Scientist: The target is the eukaryotic large ribosomal subunit protein bL21c.

Target sequence: MKYAIVEISGRQFWVETGKYYDFNRIPTKLGQEIILNRVLLVNNDGEVLVGKPYLDTVKIKGKVLEHRRGKKTIVYKMRPKKKTRKKQGHRQELTRILIEDITIK

Starting minibinder: QSKEERREFIRYSDMFIAGEKLPYKEMRILLRRMREEEPEENWRRLARNFLELVEKQEEEDRRQ

Modelled complex:
């Protein structure tokens, strides 16, 4: 089994080639390839490399599939001097990226 | 001691990515110990982050 642990925007993700993941919005064009370079750990069929703090010898190529909004979360805003409440929907902005390749040099 | 704990970390990491049923109690014990006592900062950080995910997953399982 081949996988990596990457850090993106302060969060860690276990990623595998051929799968997609939703990250916090990344300002890129759809279909564009990106390089994830903050790799903390890679496991290549039992051969484990651990970064100090990052593995400069590992490159992870991803492809931007879509920009989407996450599940709707309802945030209540109370107006102190009126009895009405306003419902405000909030959706996290996400970028879906397909992990195409994990290259270990 | 440290070598064995690092191997156990990897074993649990493999289980996590594979979607296997996780032994939460044993994982928490290991990860908390590594977070506090592991001599290298990178391993302490890995343990801290993994522990957060494990606690989150365990909480979700308990709601069902």
């Amino acid at each position: 089994m081949k996988y990596a642990i990457v850090e993106i925007s302060g969060r860690q993700f276990w990623v595998e080639t051929g799968k997609y993941y939703d990250f916090n919005r990344i300002p890129t064009k759809l279909g564009q390839e990106i390089i994830l370079n903050r790799v903390l750990l890679v496991n290549n069929d039992g051969e484990v490399l651990v970064g100090k703090p990052y593995l400069d010898t590992v490159k992870i190529k991803g492809k931007v599939l879509e920009h989407r909004r996450g599940k709707k979360t309802i945030v209540y805003k109370m107006r102190p001097k009126k009895k009405t409440r306003k419902k405000q929907g909030h959706r996290q902005e996400l970028t879906r990226i397909l992990i195409e390749d994990i290259t270990i040099k | 001691q440290s070598k064995e704990e690092r191997r156990e970390f990897i074993r649990y990491s493999d289980m996590f990515i594979a979607g296997e049923k996780l032994p939460y109690k044993e994982m928490r014990i290991l990860l908390r110990r590594m977070r506090e006592e592991e001599p290298e900062e990178n391993w302490r950080r890995l343990a801290r982050n993994f522990l957060e995910l494990v606690e989150k997953q365990e909480e979700e399982d308990r709601r069902q």

Colleague: All structures and binding outcomes here are computational predictions, and none has been measured.

Scientist: The first trial changes the binder's aspartate 14 to histidine, in helix 1. What happens?

Colleague: It is expected to hurt badly. Asp14 hydrogen-bonds to the target's Tyr3 and Asn43, and with histidine the binder has no reliable placement. A ring probably cannot reproduce the geometry of that short polar side chain.

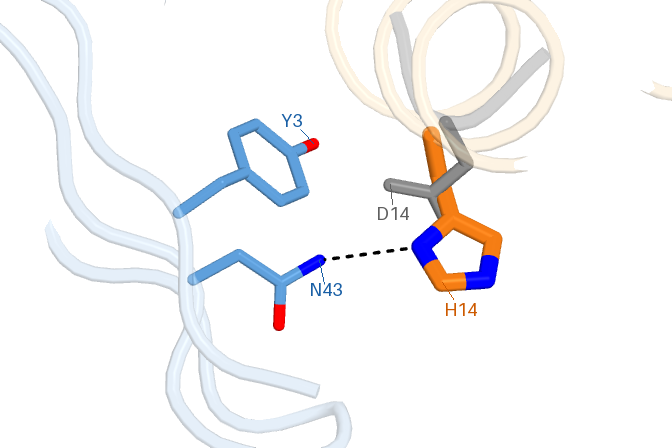
Binder aspartate 14 to histidine near the target's Tyr3 and Asn43, with the old side chain gray, the new one orange and target residues blue. Dashes in these pictures mark polar contacts in a single prediction; some don't hold up in repeat predictions, and the text doesn't count them.

Scientist: What about aspartate 14 to tryptophan?

Colleague: The modelled interface deteriorates sharply, and again no dependable pose emerges. Tryptophan is bulkier still and a poor hydrogen-bond acceptor, so it seems ill suited to the site beside the target's Tyr3 and Asn43. The starting design remains the running best.

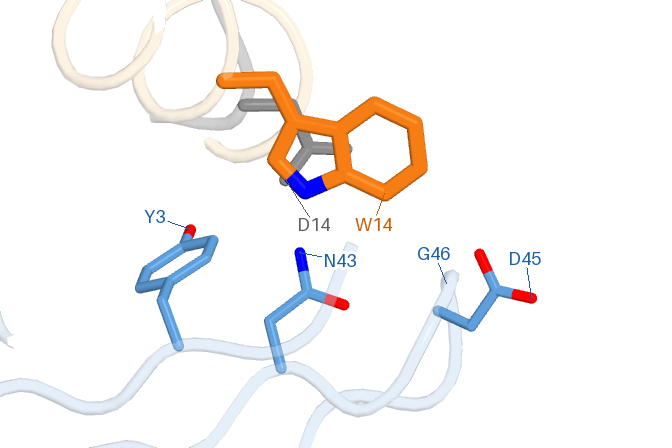
Binder aspartate 14 to tryptophan, with the target's Tyr3, Asn43, Asp45 and Gly46.

Scientist: And phenylalanine 50 to tyrosine, in the binder's helix 3?

Colleague: That is predicted to destabilize the complex greatly, so phenylalanine stays. Both rings rest against the target's Trp14, and the contacts don't explain the loss. Perhaps the added hydroxyl lands where it has neither water nor a partner.

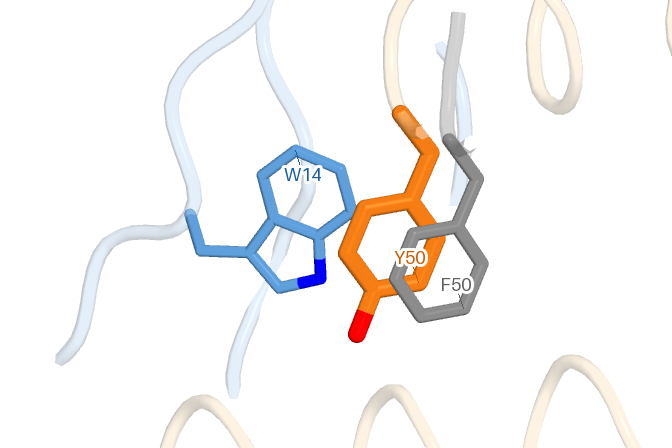
Binder phenylalanine 50 to tyrosine, with the target's Trp14.

Scientist: Further along that helix, what does lysine 56 to glutamate do?

Colleague: The modelled interface improves, making this the running best. Lys56 has no lasting contact with the target, while Glu56 just grazes the target's Arg11. Replacing a positive charge with a negative one near arginine plausibly turns repulsion into attraction.

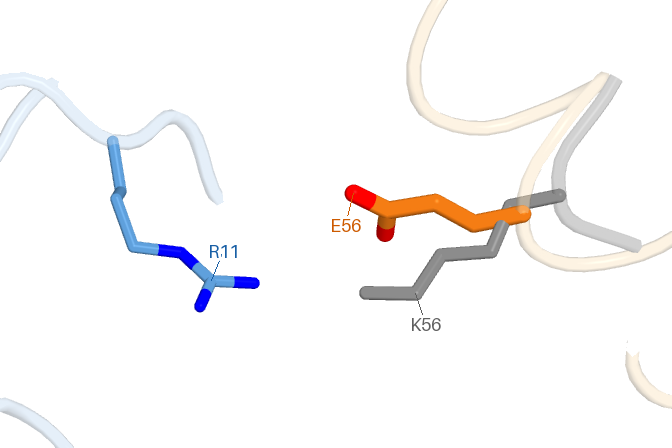
Binder lysine 56 to glutamate, with the target's Arg11.

Scientist: With Glu56 in place, how does serine 13 to valine fare in helix 1?

Colleague: It is expected to hurt, and is dropped. Ser13 hydrogen-bonds to the target's Tyr3 and Trp14, whereas valine, lacking a hydroxyl, only leans on them. The binder's Asn42 and Arg45 gain hydrogen bonds to the target's Pro53 and Gln12, while its Ile17 loses the target's Glu16. Those gains apparently cannot replace the serine's bonds.

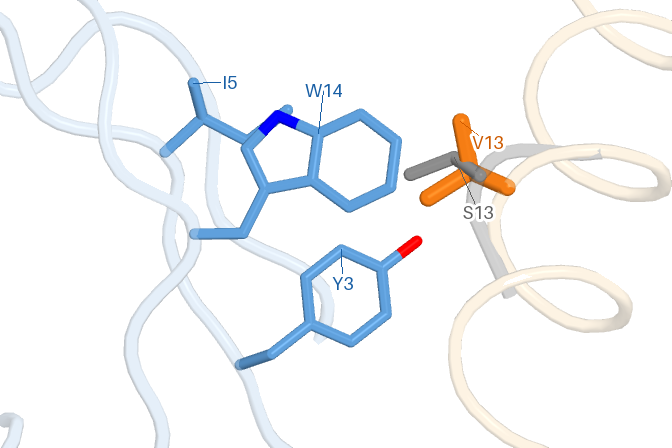
Binder serine 13 to valine, with the target's Tyr3, Ile5 and Trp14.

Scientist: Next come phenylalanine 16 to asparagine in helix 1 and leucine 46 to aspartate in helix 3, together.

Colleague: The pair is predicted to destabilize the complex severely, and neither is kept. Phe16 lies against the target's Trp14 and Leu46 against its Leu40, but the variant finds no convincing pose. Putting polar groups on hydrophobic surfaces is probably costly, though the blame cannot be divided between the changes.

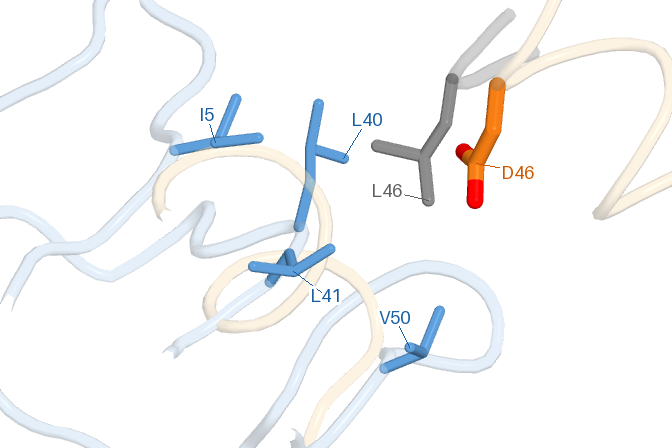
Binder leucine 46 to aspartate, overlaid on the earlier design's pose, with the target's Ile5, Leu40, Leu41 and Val50.

Scientist: What about leucine 53 to glutamine, in the binder's helix 3?

Colleague: That is expected to help, and it joins Glu56 in the running best. Leucine only packs against the target's Trp14. Glutamine preserves that contact and adds a hydrogen bond to the backbone of the target's Gln12. Its carbon stem and amide tip seem to suit a spot where an aromatic ring adjoins an accessible strand backbone.

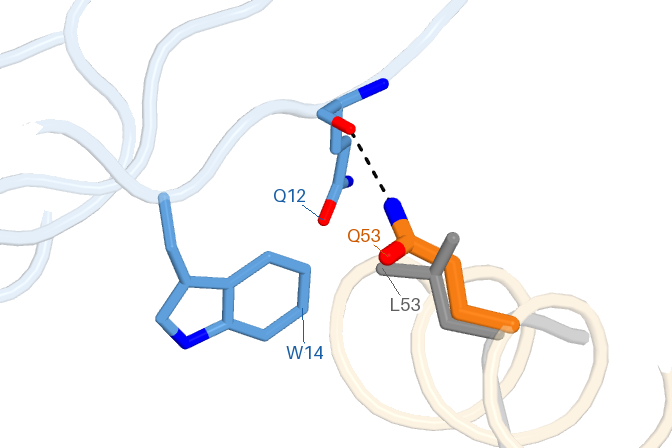
Binder leucine 53 to glutamine, with the target's Gln12 and Trp14.

Scientist: And asparagine 42 to methionine, early in that helix?

Colleague: The modelled interface deteriorates, so asparagine stays. Asn42 hydrogen-bonds to the backbone of the target's Gly51 and touches its Lys52. Methionine instead meets the target's Leu40 and Pro53, while the binder's Ile17 picks up the target's Met1. This target loop may prefer a small polar neighbor to extra hydrophobic packing.

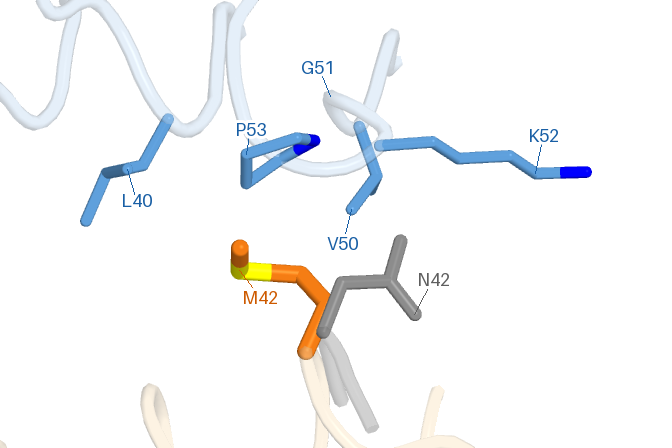
Binder asparagine 42 to methionine, with the target's Leu40, Val50, Gly51, Lys52 and Pro53.

Scientist: Back in helix 1, how does phenylalanine 16 to tyrosine compare?

Colleague: Predicted binding is about the same, and the running best stands. Either ring contacts the target's Trp14, although the binder's Gln53 loses its backbone hydrogen bond in the variant. The hydroxyl is tolerated here, unlike at binder position 50, perhaps because it can reach water.

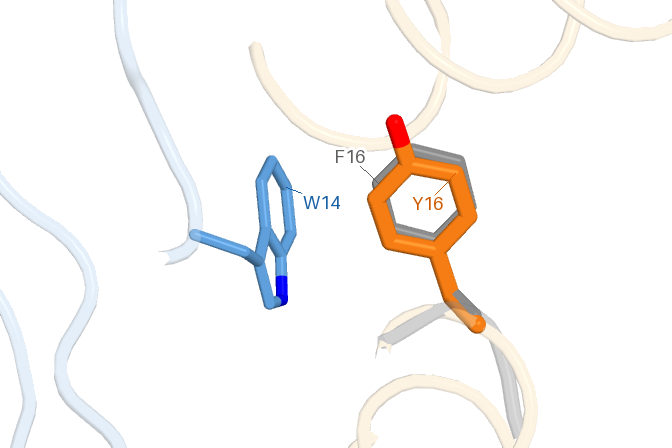
Binder phenylalanine 16 to tyrosine, with the target's Trp14.

Scientist: And its neighbor, isoleucine 17 to methionine?

Colleague: The modelled interface holds level, so isoleucine is retained. Ile17 covers the target's Tyr3, Trp14 and Glu16. Methionine does too, and reaches the target's Met1, while the binder's Leu46 gains the target's Ile5. Either hydrophobic side chain appears adequate for this patch.

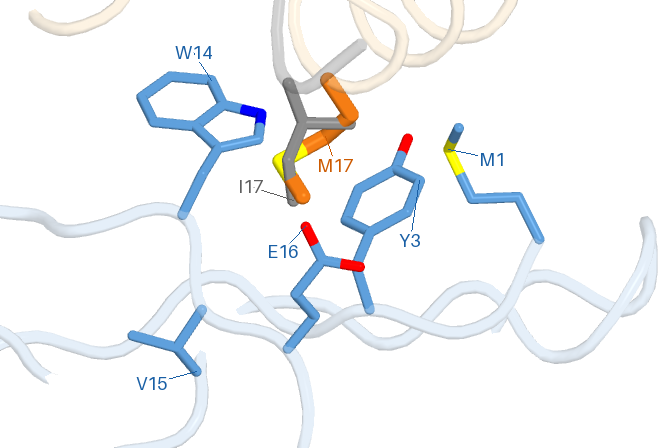
Binder isoleucine 17 to methionine, with the target's Met1, Tyr3, Trp14, Val15 and Glu16.

Scientist: What does aspartate 14 to asparagine do?

Colleague: It is expected neither to help nor to hurt, and is not adopted. Asparagine keeps the hydrogen bonds to the target's Tyr3 and Asn43, and both it and the binder's Ile17 now touch the target's Met1. Set beside histidine and tryptophan, this suggests that size and hydrogen-bond geometry matter here more than charge.

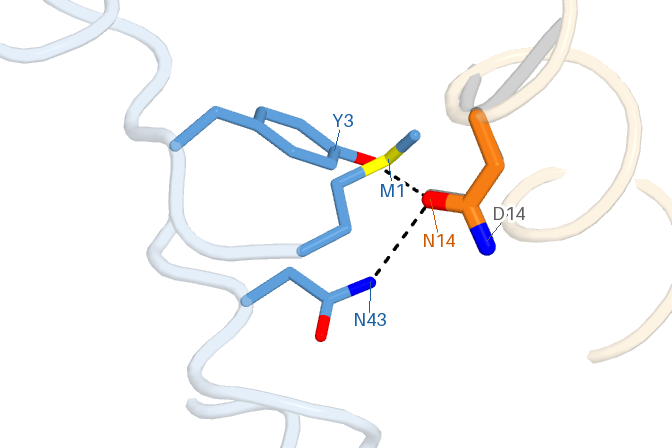
Binder aspartate 14 to asparagine, with the target's Met1, Tyr3 and Asn43.

Scientist: Suppose aspartate 14 to asparagine comes with glutamate 40 to aspartate, in the binder loop before helix 3?

Colleague: Together they are predicted to stabilize the complex, and both enter the running best. Asn14 keeps its hydrogen bonds and nestles against the target's Met1 and Tyr3. Glu40 only brushes the target's Lys52, and the shorter Asp40 makes no steady contact. The binder's Ile17 and Leu46 gain the target's Met1 and Val50, respectively. Meanwhile, the binder's Asn42 loses its bond to the target's Gly51, and its Arg45 loses a salt bridge to the target's Glu7.

Since Asn14 alone makes little difference, Asp40 probably contributes, by itself or in combination. The contacts don't show how.

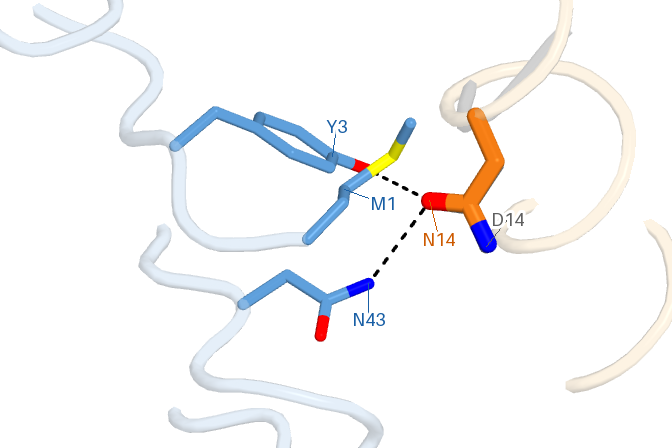
Binder aspartate 14 to asparagine in the paired trial, with the target's Met1, Tyr3 and Asn43.

Scientist: How about isoleucine 10 to serine in helix 1, with glutamine 53 to aspartate in helix 3?

Colleague: The modelled interface deteriorates drastically, and both are discarded. In the running best, Ile10 sits against the target's Val48 and Gln53 against its Trp14, but the variant cannot be placed with confidence. Both replacements are shorter and offer less nonpolar surface, so either or both could be responsible.

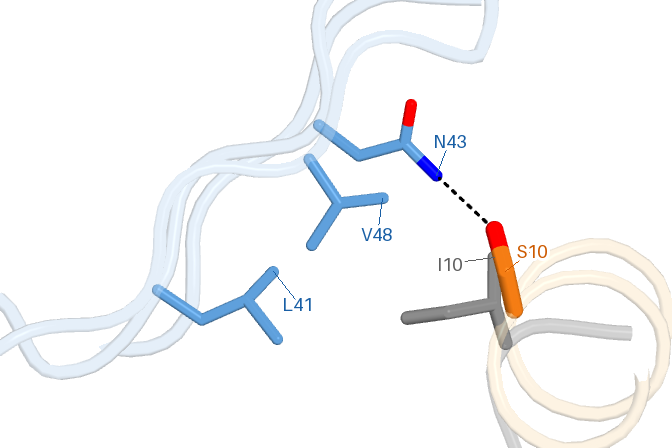
Binder isoleucine 10 to serine, with the target's Leu41, Asn43 and Val48.

Scientist: And alanine 18 to leucine in helix 1, with phenylalanine 50 to serine in helix 3?

Colleague: That combination is expected to hurt, and is not kept. Leu18 packs against the target's Met1, which alanine scarcely reaches. Ser50 trades ring contact with the target's Trp14 for a hydrogen bond to its Gln12. Helix 1 gains packing on the target's Tyr3, Ile5 and Leu41, but the binder's Ser13 loses its bond to that tyrosine, and its Leu46 leaves the target's Val50. Losing the ring is a plausible cause, though neither change is tested alone.

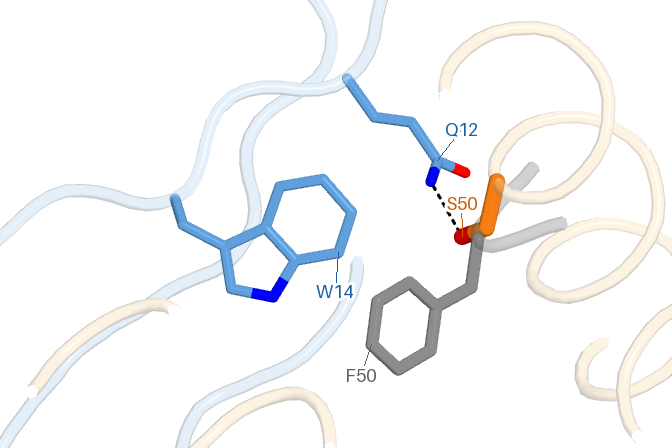
Binder phenylalanine 50 to serine, with the target's Gln12 and Trp14.

Scientist: What comes of arginine 45 to tyrosine, in helix 3?

Colleague: The predicted stability of the complex is essentially unchanged, so arginine stays. By now Arg45 only skims the target's Pro53. Tyrosine hydrogen-bonds to the target's Glu7 and packs against it and Leu40, while the binder's Asn14 loses its packing on the target's Tyr3. New contacts need not bring a net gain.

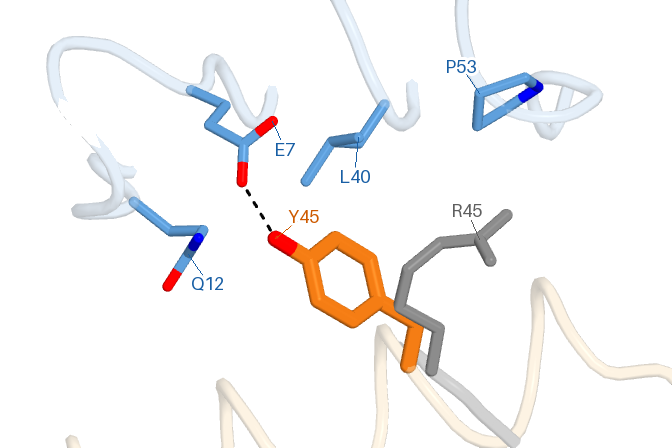
Binder arginine 45 to tyrosine, with the target's Glu7, Gln12, Leu40 and Pro53.

Scientist: And asparagine 49 to aspartate, in the same helix?

Colleague: It is predicted to destabilize the complex strongly, and is rejected. Asn49 rests on the target's Gln12. Aspartate keeps that contact and even adds a hydrogen bond to it, while the binder's Asn14 again loses packing on the target's Tyr3. This hardly explains so large a loss, but stripping water from a charged group may cost more than the bond repays.

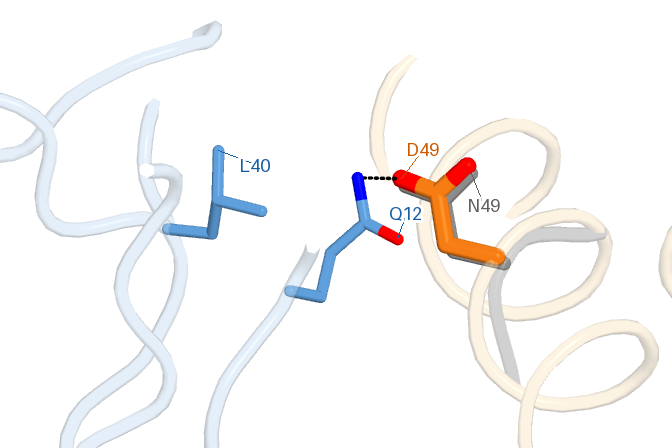
Binder asparagine 49 to aspartate, with the target's Gln12 and Leu40.

Scientist: Which design is best overall?

Colleague: The one carrying aspartate 14 to asparagine, glutamate 40 to aspartate, leucine 53 to glutamine and lysine 56 to glutamate. Its modelled interface is confident and much improved over the start. In it, the binder's Glu56 forms a salt bridge with the target's Arg11, and its Gln53 packs against the target's Trp14, though without the earlier backbone bond.

Final sequence: QSKEERREFIRYSNMFIAGEKLPYKEMRILLRRMREEEPDENWRRLARNFLEQVEEQEEEDRRQ

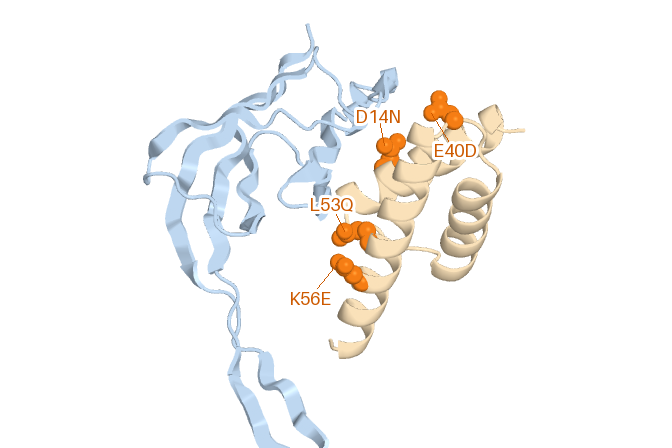
The final complex, with the target pale blue, the binder pale orange and side chains that differ from the start as orange spheres.

Scientist: So what does this target want from a binder?

Colleague: The predictions favor surrounding the target's Trp14 with an aromatic ring at binder position 16, isoleucine or methionine at 17, phenylalanine at 50 and glutamine at 53. They favor small hydrogen-bonding side chains facing the target's Tyr3: serine at binder position 13, and asparagine or aspartate at 14, which also reaches the target's Asn43.

The binder's hydrophobic Ile10, Trp43 and Leu46 cover the target's Val48, Val50 and Leu41, though none is changed alone. Elsewhere on the binder, the predictions favor asparagine at 42 and 49, glutamate at 56 opposite the target's Arg11, and Asp40 paired with Asn14.

They argue against large rings at binder position 14, valine at 13, methionine at 42, aspartate at 49 and tyrosine at 50. More tentatively, since the evidence comes from paired changes, they discourage replacing hydrophobic contacts with short polar side chains.